Reshaping a helical minibinder for a Weissella DinB-like protein

The surface covered by this binder was a stretch of exposed helix, along with a neighbouring helix and a loop near the start of the chain, on a DinB-like domain-containing protein from Weissella. It mixed charged side chains with aromatic rings, and the 66-residue minibinder lay against it with its first two helices.

Target sequence: MRKQHPFNFEKWYQFLVNAEGVQIPWVEGEHMTTHPVYDDQMVSLVRSFEWSDYYDQNYDRTLHQKGLDQLREEEVDMIARTSHDFRELRAVTSVIIHEERHLEGMWAAMLEKGILLRLLQRLESQTPTDFLGPNY

Starting binder: SRSEAYRAFFDALDRLRDRAYARGDDEMTERLYDAHEELVDISFDRAPQAVVDDFADRLDDLIDDA

In silico complex, binder last:
């Protein structure tokens, strides 16, 4: 019997509040590149979400079905502020969590502008009472 | 560093989870989830070395059992 794997939203809110308006440091890496430096709390937030039932393993398909294939930062923020669509919120959060590995700086933008905070607060508020796990 | 170890522990748990999923090993998957949530709650930058070492030992046990 598989247990439910919840996400503890409230654990992260103070960290996210404190991150808003604070520029993420960027340091030099190899070959004149720069890379964002994230707090261990951001890393653990991401890992906790990825292991929870809230992570949409099929976020690409979900986003495509909703016409959200190419999300810009301002569109993410608008969804975070106004959406009542739990599946949309799950998919948008999931792509933000996943995308840093492919395009560094995604998390920095979401942290600095308070968008990740708003997205998680909205996702929590729109969670159906009958949400039972990743197959929802 | 402690931060590097912290991230390495998460990476190791991810690899074990992938193997447990591939085998359909639900018992191991739940053990890994519990260990993962324990790691999330440890403030590695401030934890005593004994706490870090204890988790490393737990991770080794999970590797052996997986």
């Amino acid at each position: 019997m598989r247990k439910q794997h919840p996400f503890n939203f409230e654990k992260w809110y103070q960290f996210l509040v404190n991150a808003e308006g604070v520029q993420i440091p960027w340091v030099e890496g190899e070959h004149m590149t720069t890379h964002p430096v994230y707090d261990d709390q951001m890393v653990s937030l991401v890992r906790s979400f990825e292991w929870s039932d809230y992570y949409d393993q099929n976020y690409d398909r979900t986003l495509h079905q909703k016409g959200l294939d190419q999300l810009r930062e301002e569109e993410v923020d608008m969804i975070a502020r106004t959406s009542h669509d739990f599946r949309e919120l799950r998919a948008v959060t999931s792509v933000i969590i996943h995308e840093e590995r492919h395009l560094e700086g995604m998390w920095a933008a979401m942290l600095e502008k308070g968008i990740l905070l708003r997205l998680l607060q909205r996702l929590e508020s729109q969670t159906p009472t009958d949400f039972l796990g990743p197959n929802y | 560093s402690r931060s590097e170890a912290y991230r390495a522990f998460f990476d190791a748990l991810d690899r074990l989870r992938d193997r447990a999923y591939a085998r359909g090993d639900d018992e191991m998957t739940e053990r890994l989830y519990d260990a993962h949530e324990e790691l999330v709650d440890i403030s590695f930058d401030r934890a005593p070395q004994a706490v870090v070492d204890d988790f490393a030992d737990r991770l080794d046990d999970l590797i052996d059992d997986a």

All structures and binding outcomes here were computed, not measured. Each mutant was built on the best design so far, the baseline, and compared with it.

With Asp41Pro, predicted binding deteriorated sharply relative to the baseline. Asp41, in the binder's second helix, had formed a salt bridge with target Lys11, whereas proline made no steady contact. Proline also lacks the backbone hydrogen a helix needs, so distortion may have compounded the lost charge.

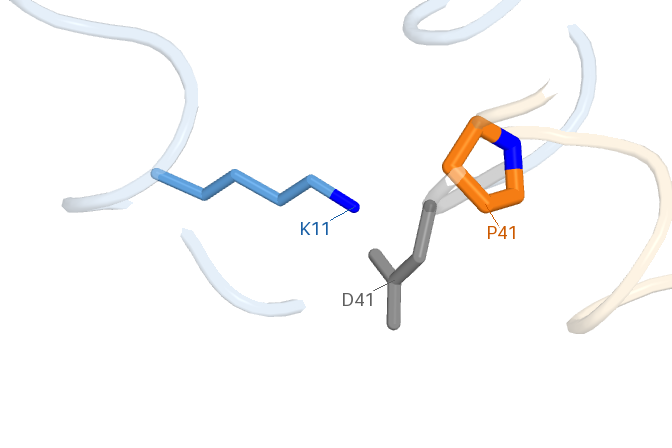
Asp41Pro near target Lys11, with the old side chain in gray, the new one in orange and the target in blue. Here and below, any dashes link polar atoms that lie close in one sampled model; the text follows the consensus of the predictions, so the two can differ.

According to the structural model, Ser3Tyr greatly decreased binding. The small serine in the binder's first helix had hydrogen-bonded to target Asp40, while tyrosine only leaned on it. Binder Arg7 also lost touch with target Val43, suggesting that the ring disturbed its neighbours.

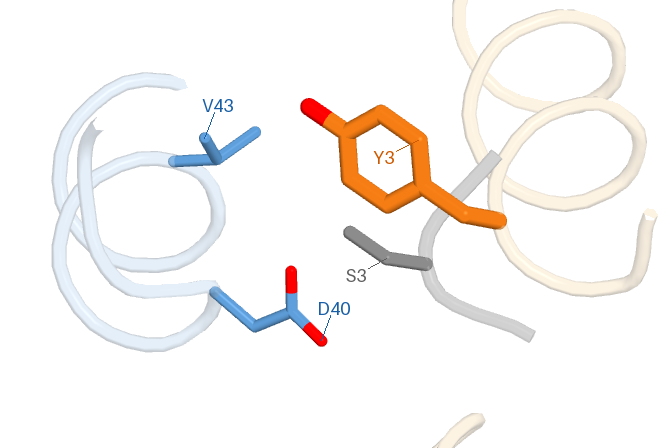
Ser3Tyr beside target Asp40 and Val43.

As for Tyr33Ile, the mutant was predicted to bind far more loosely. This second-helix tyrosine had rested on target His5 and hydrogen-bonded to the backbone of target Pro6. Isoleucine kept the His5 contact and reached target Trp51, but apparently could not replace a broad ring with a polar tip.

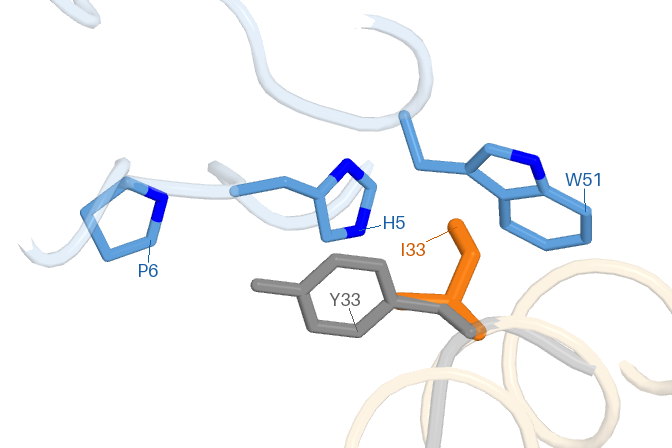
Tyr33Ile with target His5, Pro6 and Trp51.

The Phe10Glu mutant, modelled with the target, seemed a much weaker binder. Phenylalanine had lain against target Ser44 and Arg47 from the first helix, and with glutamate the binder could not be placed reliably. An acid might seem a good partner for arginine, but partly burying its charge may have cost too much.

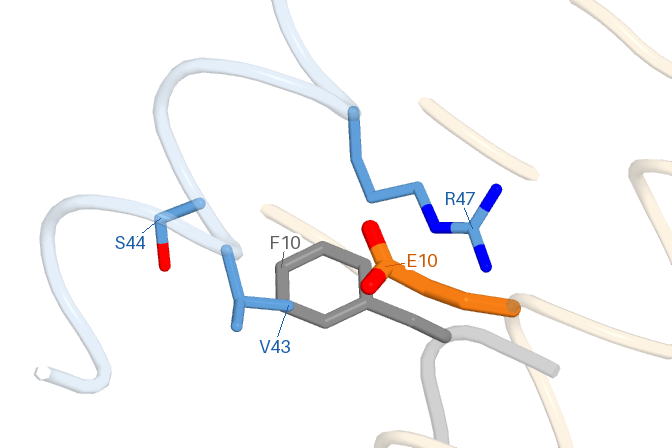
Phe10Glu near target Val43, Ser44 and Arg47.

For Leu13Met, predicted binding stayed about level with the baseline. Both side chains reached from the first helix to target Trp51, as suits two greasy residues of similar size. The baseline kept its leucine.

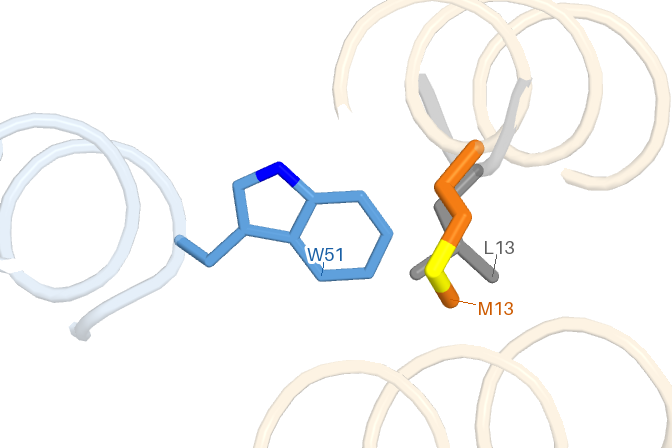
Leu13Met next to target Trp51.

The model indicated that Ser43Arg increased binding. Serine, late in the second helix, had made no lasting contact. The longer arginine lay against target Gln41 and hydrogen-bonded to it, so extra reach probably helped. This mutant became the baseline.

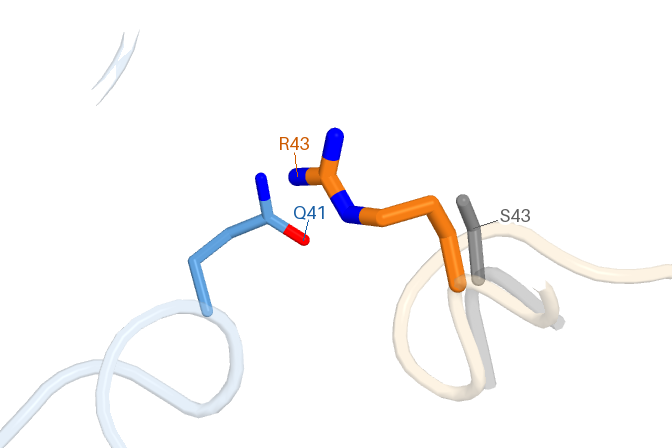
Ser43Arg beside target Gln41.

In the case of Arg46Lys, the mutant was expected to bind about as tightly as the baseline. Neither side chain, in the loop after the second helix, steadily touched the target in this pose. Arginine stayed.

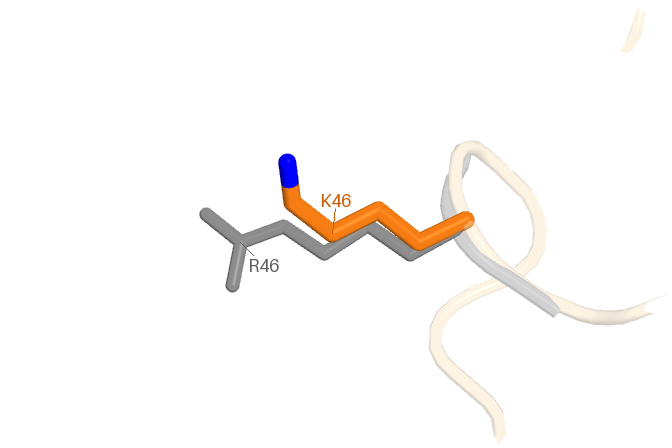
Arg46Lys, with no target residue close enough to draw.

Modelled in complex, the His36Gln mutant appeared to be a far weaker binder. From the second helix, histidine had nestled against target Arg47 and Trp51 and hydrogen-bonded to the tryptophan. Glutamine left the pose uncertain. It can form hydrogen bonds too, which suggests that the flat ring itself mattered.

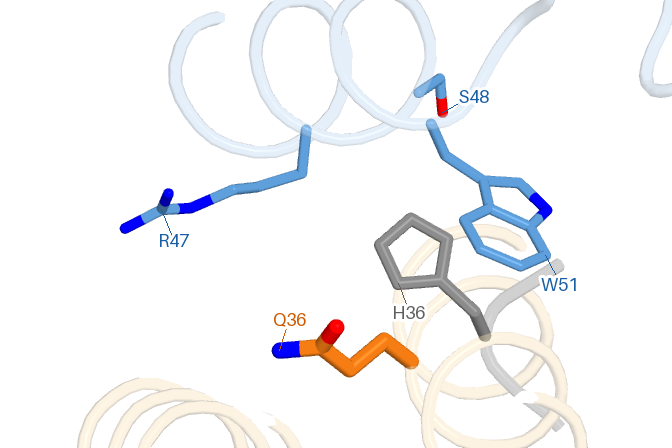
His36Gln among target Arg47, Ser48 and Trp51.

With Glu37Asp, predicted binding improved over the baseline. Glutamate had only grazed target Ser48, and the shorter aspartate made no steady contact. Nearby on the second helix, Tyr33 gained packing and a backbone hydrogen bond with target Trp51, while binder Glu30 lost its hydrogen bond to target His5. The benefit was probably indirect, and the swap was carried forward.

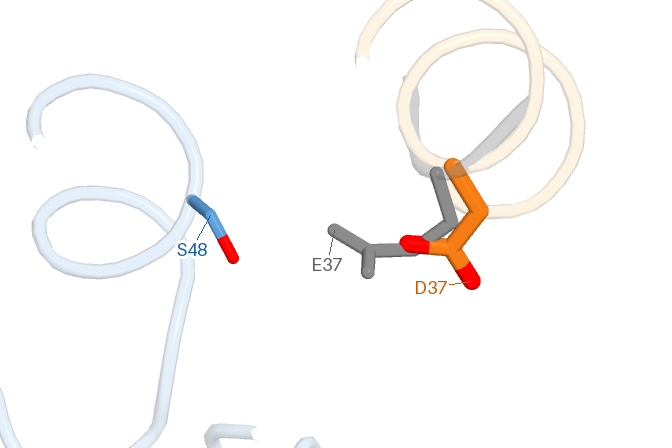
Glu37Asp near target Ser48.

According to the model, Glu27Ala/Phe44Ala increased binding. Neither original second-helix residue had held a steady contact, and Ala27 made none either. Ala44, however, tucked against target Trp12 and Gln41, with a backbone hydrogen bond to target Ser44.

The pose shifted too. Binder Val40 engaged target Ser44 and binder Arg43 met target Asp40, while binder Ser3 and Tyr6 let go. Removing a bulky ring may have let the helix settle closer, although neither swap was tested alone. Both entered the baseline.

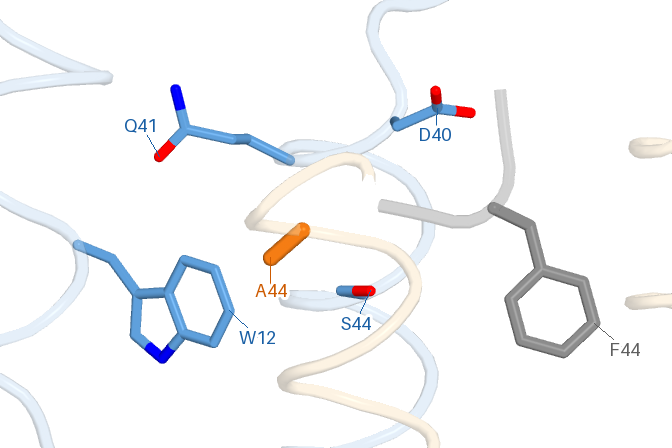
Phe44Ala with target Trp12, Asp40, Gln41 and Ser44, the old binder laid onto the new pose.

As for His36Asn/Ala44Asn, the mutant was predicted to bind much more loosely. It replaced both the ring beside target Arg47 and Trp51 and the methyl group beside target Trp12, and no dependable pose emerged. This result alone could not divide the blame.

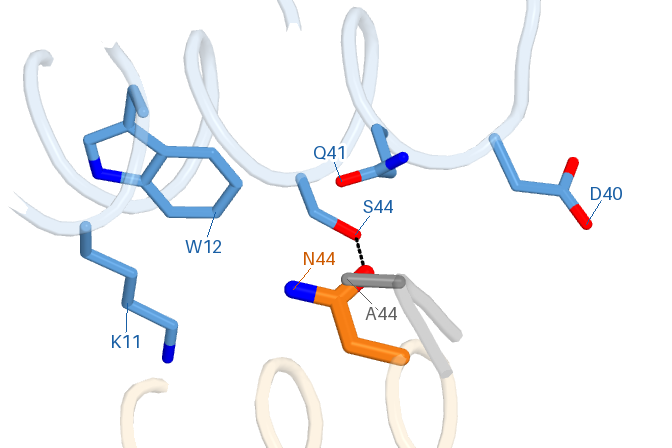
Ala44Asn among target Lys11, Trp12, Asp40, Gln41 and Ser44.

The modelled Arg43Phe mutant looked a much weaker binder. In the shifted pose, arginine had lain along target Asp40 and Val43 and formed a salt bridge with the aspartate. Phenylalanine kept the packing but could not pair with the charge, and a new bridge from binder Arg2 to that aspartate apparently did not compensate.

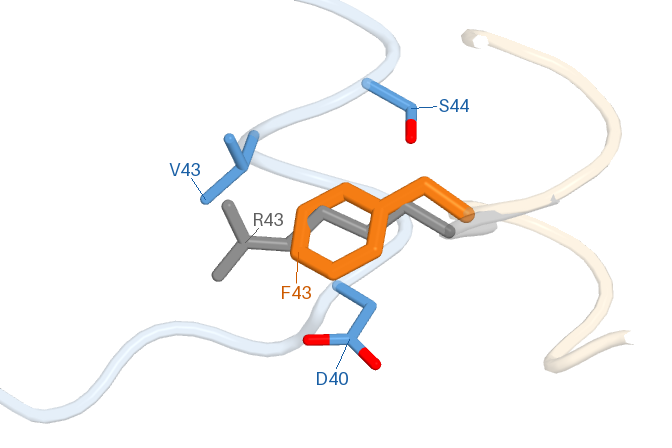
Arg43Phe near target Asp40, Val43 and Ser44.

For Arg43Phe/Arg46Lys, predicted binding fell far below the baseline. Phenylalanine merely brushed target Asp40 and Ser44. Binder Arg46 had by now been bridging target Asp39 and Asp40, and lysine held only the latter. Since Arg43Phe was already so costly alone, the lysine's share was unclear.

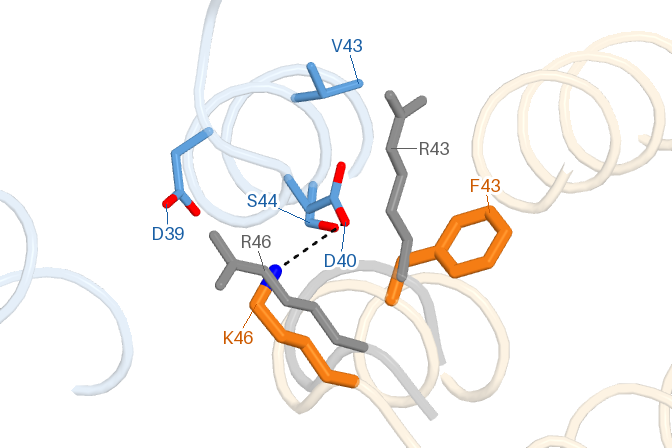
Arg43Phe/Arg46Lys with target Asp39, Asp40, Val43 and Ser44.

The structural model had Arg46Tyr decreasing binding. The uncharged tyrosine lost both salt bridges and found no steady partner. The binder shifted, regaining its early Ser3 and Tyr6 contacts but losing those between its Val40 and target Ser44. The once idle loop arginine thus seemed to help hold the newer pose.

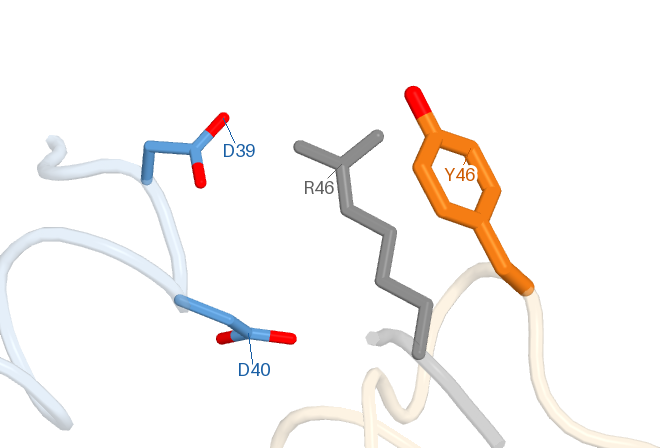
Arg46Tyr beside target Asp39 and Asp40.

In the case of Phe10Trp/Arg17Ile, the mutant was expected to bind far more loosely. The original first-helix residues had rested on target Arg47 and Trp51, respectively, and the mutant had no convincing placement. Crowding by tryptophan or the shorter reach of isoleucine could have been responsible.

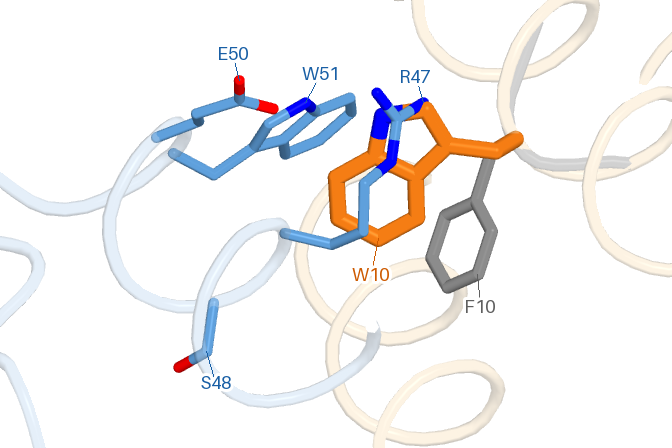
Phe10Trp near target Arg47, Ser48, Glu50 and Trp51, the mutant laid onto the earlier design's pose.

Modelled with the target, the Phe10Gln mutant seemed about as strong a binder as the baseline. Glutamine still lay against target Arg47, though some contacts elsewhere dropped away, including the hydrogen bond from binder His36. The contrast with glutamate suggests that charge was the earlier problem, but the baselines differed. Phenylalanine was retained.

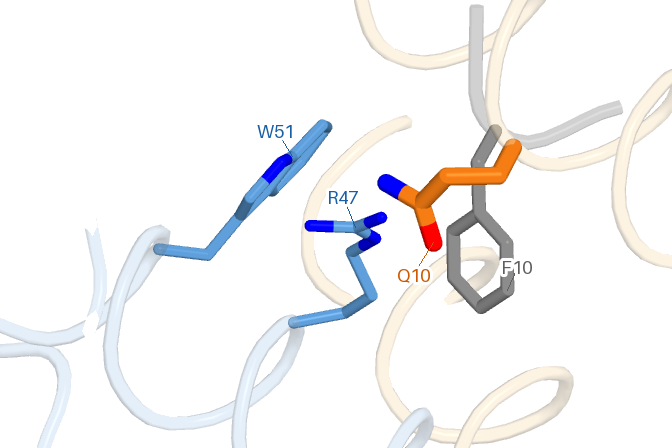
Phe10Gln with target Arg47 and Trp51.

With His36Asn alone, predicted binding deteriorated relative to the baseline. Asparagine touched target Trp51 but hydrogen-bonded to target Arg47 instead, and binder Tyr33 lost its bond to the tryptophan's backbone. Again an amide seemed a poor substitute for the ring. The drop was smaller than with His36Asn/Ala44Asn, implying that Asn44 had added harm.

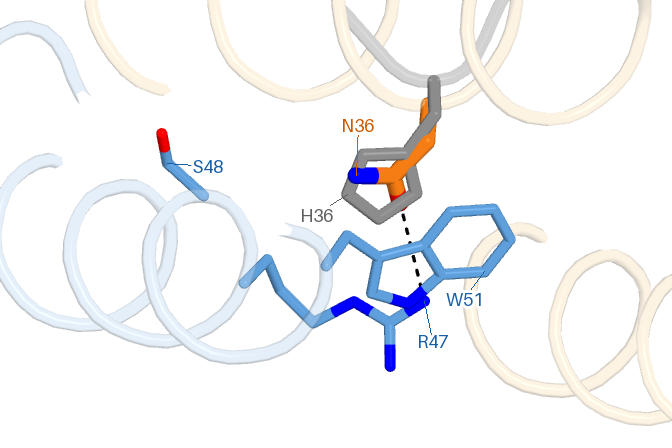
His36Asn among target Arg47, Ser48 and Trp51.

According to the model, Asp14Gln left binding essentially unaffected. Glutamine kept the first-helix aspartate's hydrogen bond to target Trp51 but gave up its salt bridge with target Arg47. That charge pair was apparently dispensable, though the baseline kept aspartate.

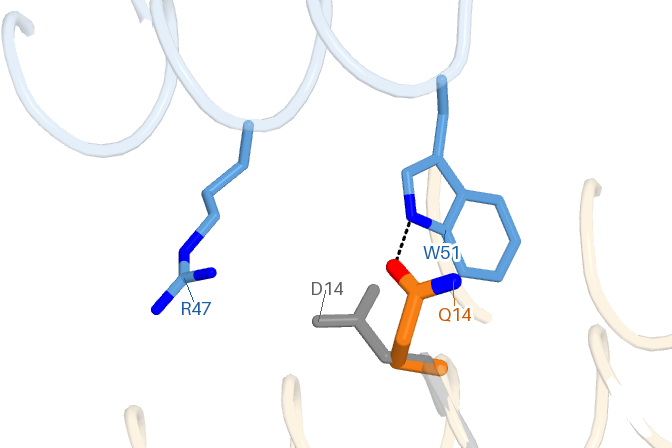
Asp14Gln beside target Arg47 and Trp51.

As for Arg17Trp/His36Tyr, the mutant was predicted to bind much more loosely. Both original residues had touched target Trp51, and with two larger aromatics the model found no reliable pose. Crowding was plausible, but could not be pinned on either swap.

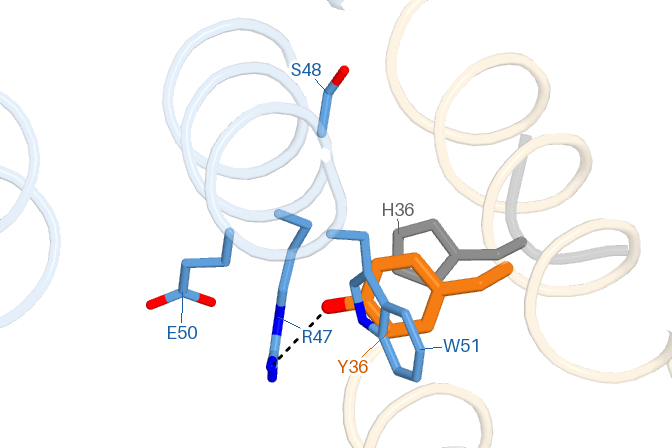
His36Tyr with target Arg47, Ser48, Glu50 and Trp51.

The best design overall was Glu27Ala/Glu37Asp/Ser43Arg/Phe44Ala. It had a confidently modelled interface and was predicted to bind far better than the start.

Final binder: SRSEAYRAFFDALDRLRDRAYARGDDAMTERLYDAHDELVDIRADRAPQAVVDDFADRLDDLIDDA

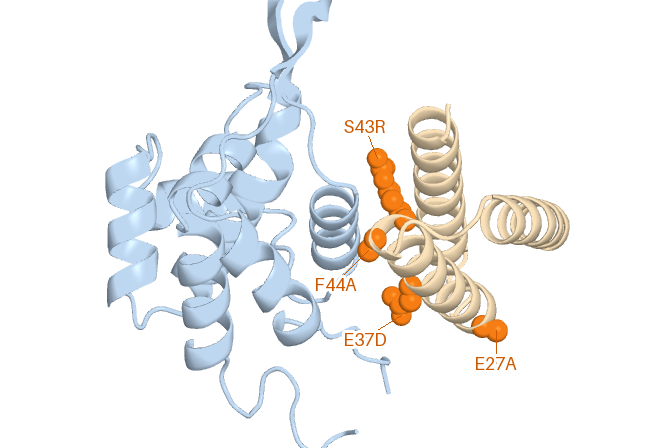
The final complex, with the target in pale blue, the binder in pale orange and the changed side chains as orange spheres.

For this target, the predictions favored a close fit around its Trp51 and Arg47, with histidine at binder position 36 and tyrosine at 33. Binder position 13 accepted leucine or methionine, position 10 phenylalanine or glutamine, and position 14 aspartate or glutamine. At the other end, they favored binder arginines at 43 and 46 facing target Asp39 and Asp40, a small alanine at 44 beside target Trp12, aspartate at 41 opposite target Lys11, and the shorter acid at 37.

The choices they disfavored in the binder were proline at 41, glutamate at 10, tyrosine at 3, isoleucine at 33, amides at 36 and probably 44, and aromatic rings in place of the arginines at 43 and 46.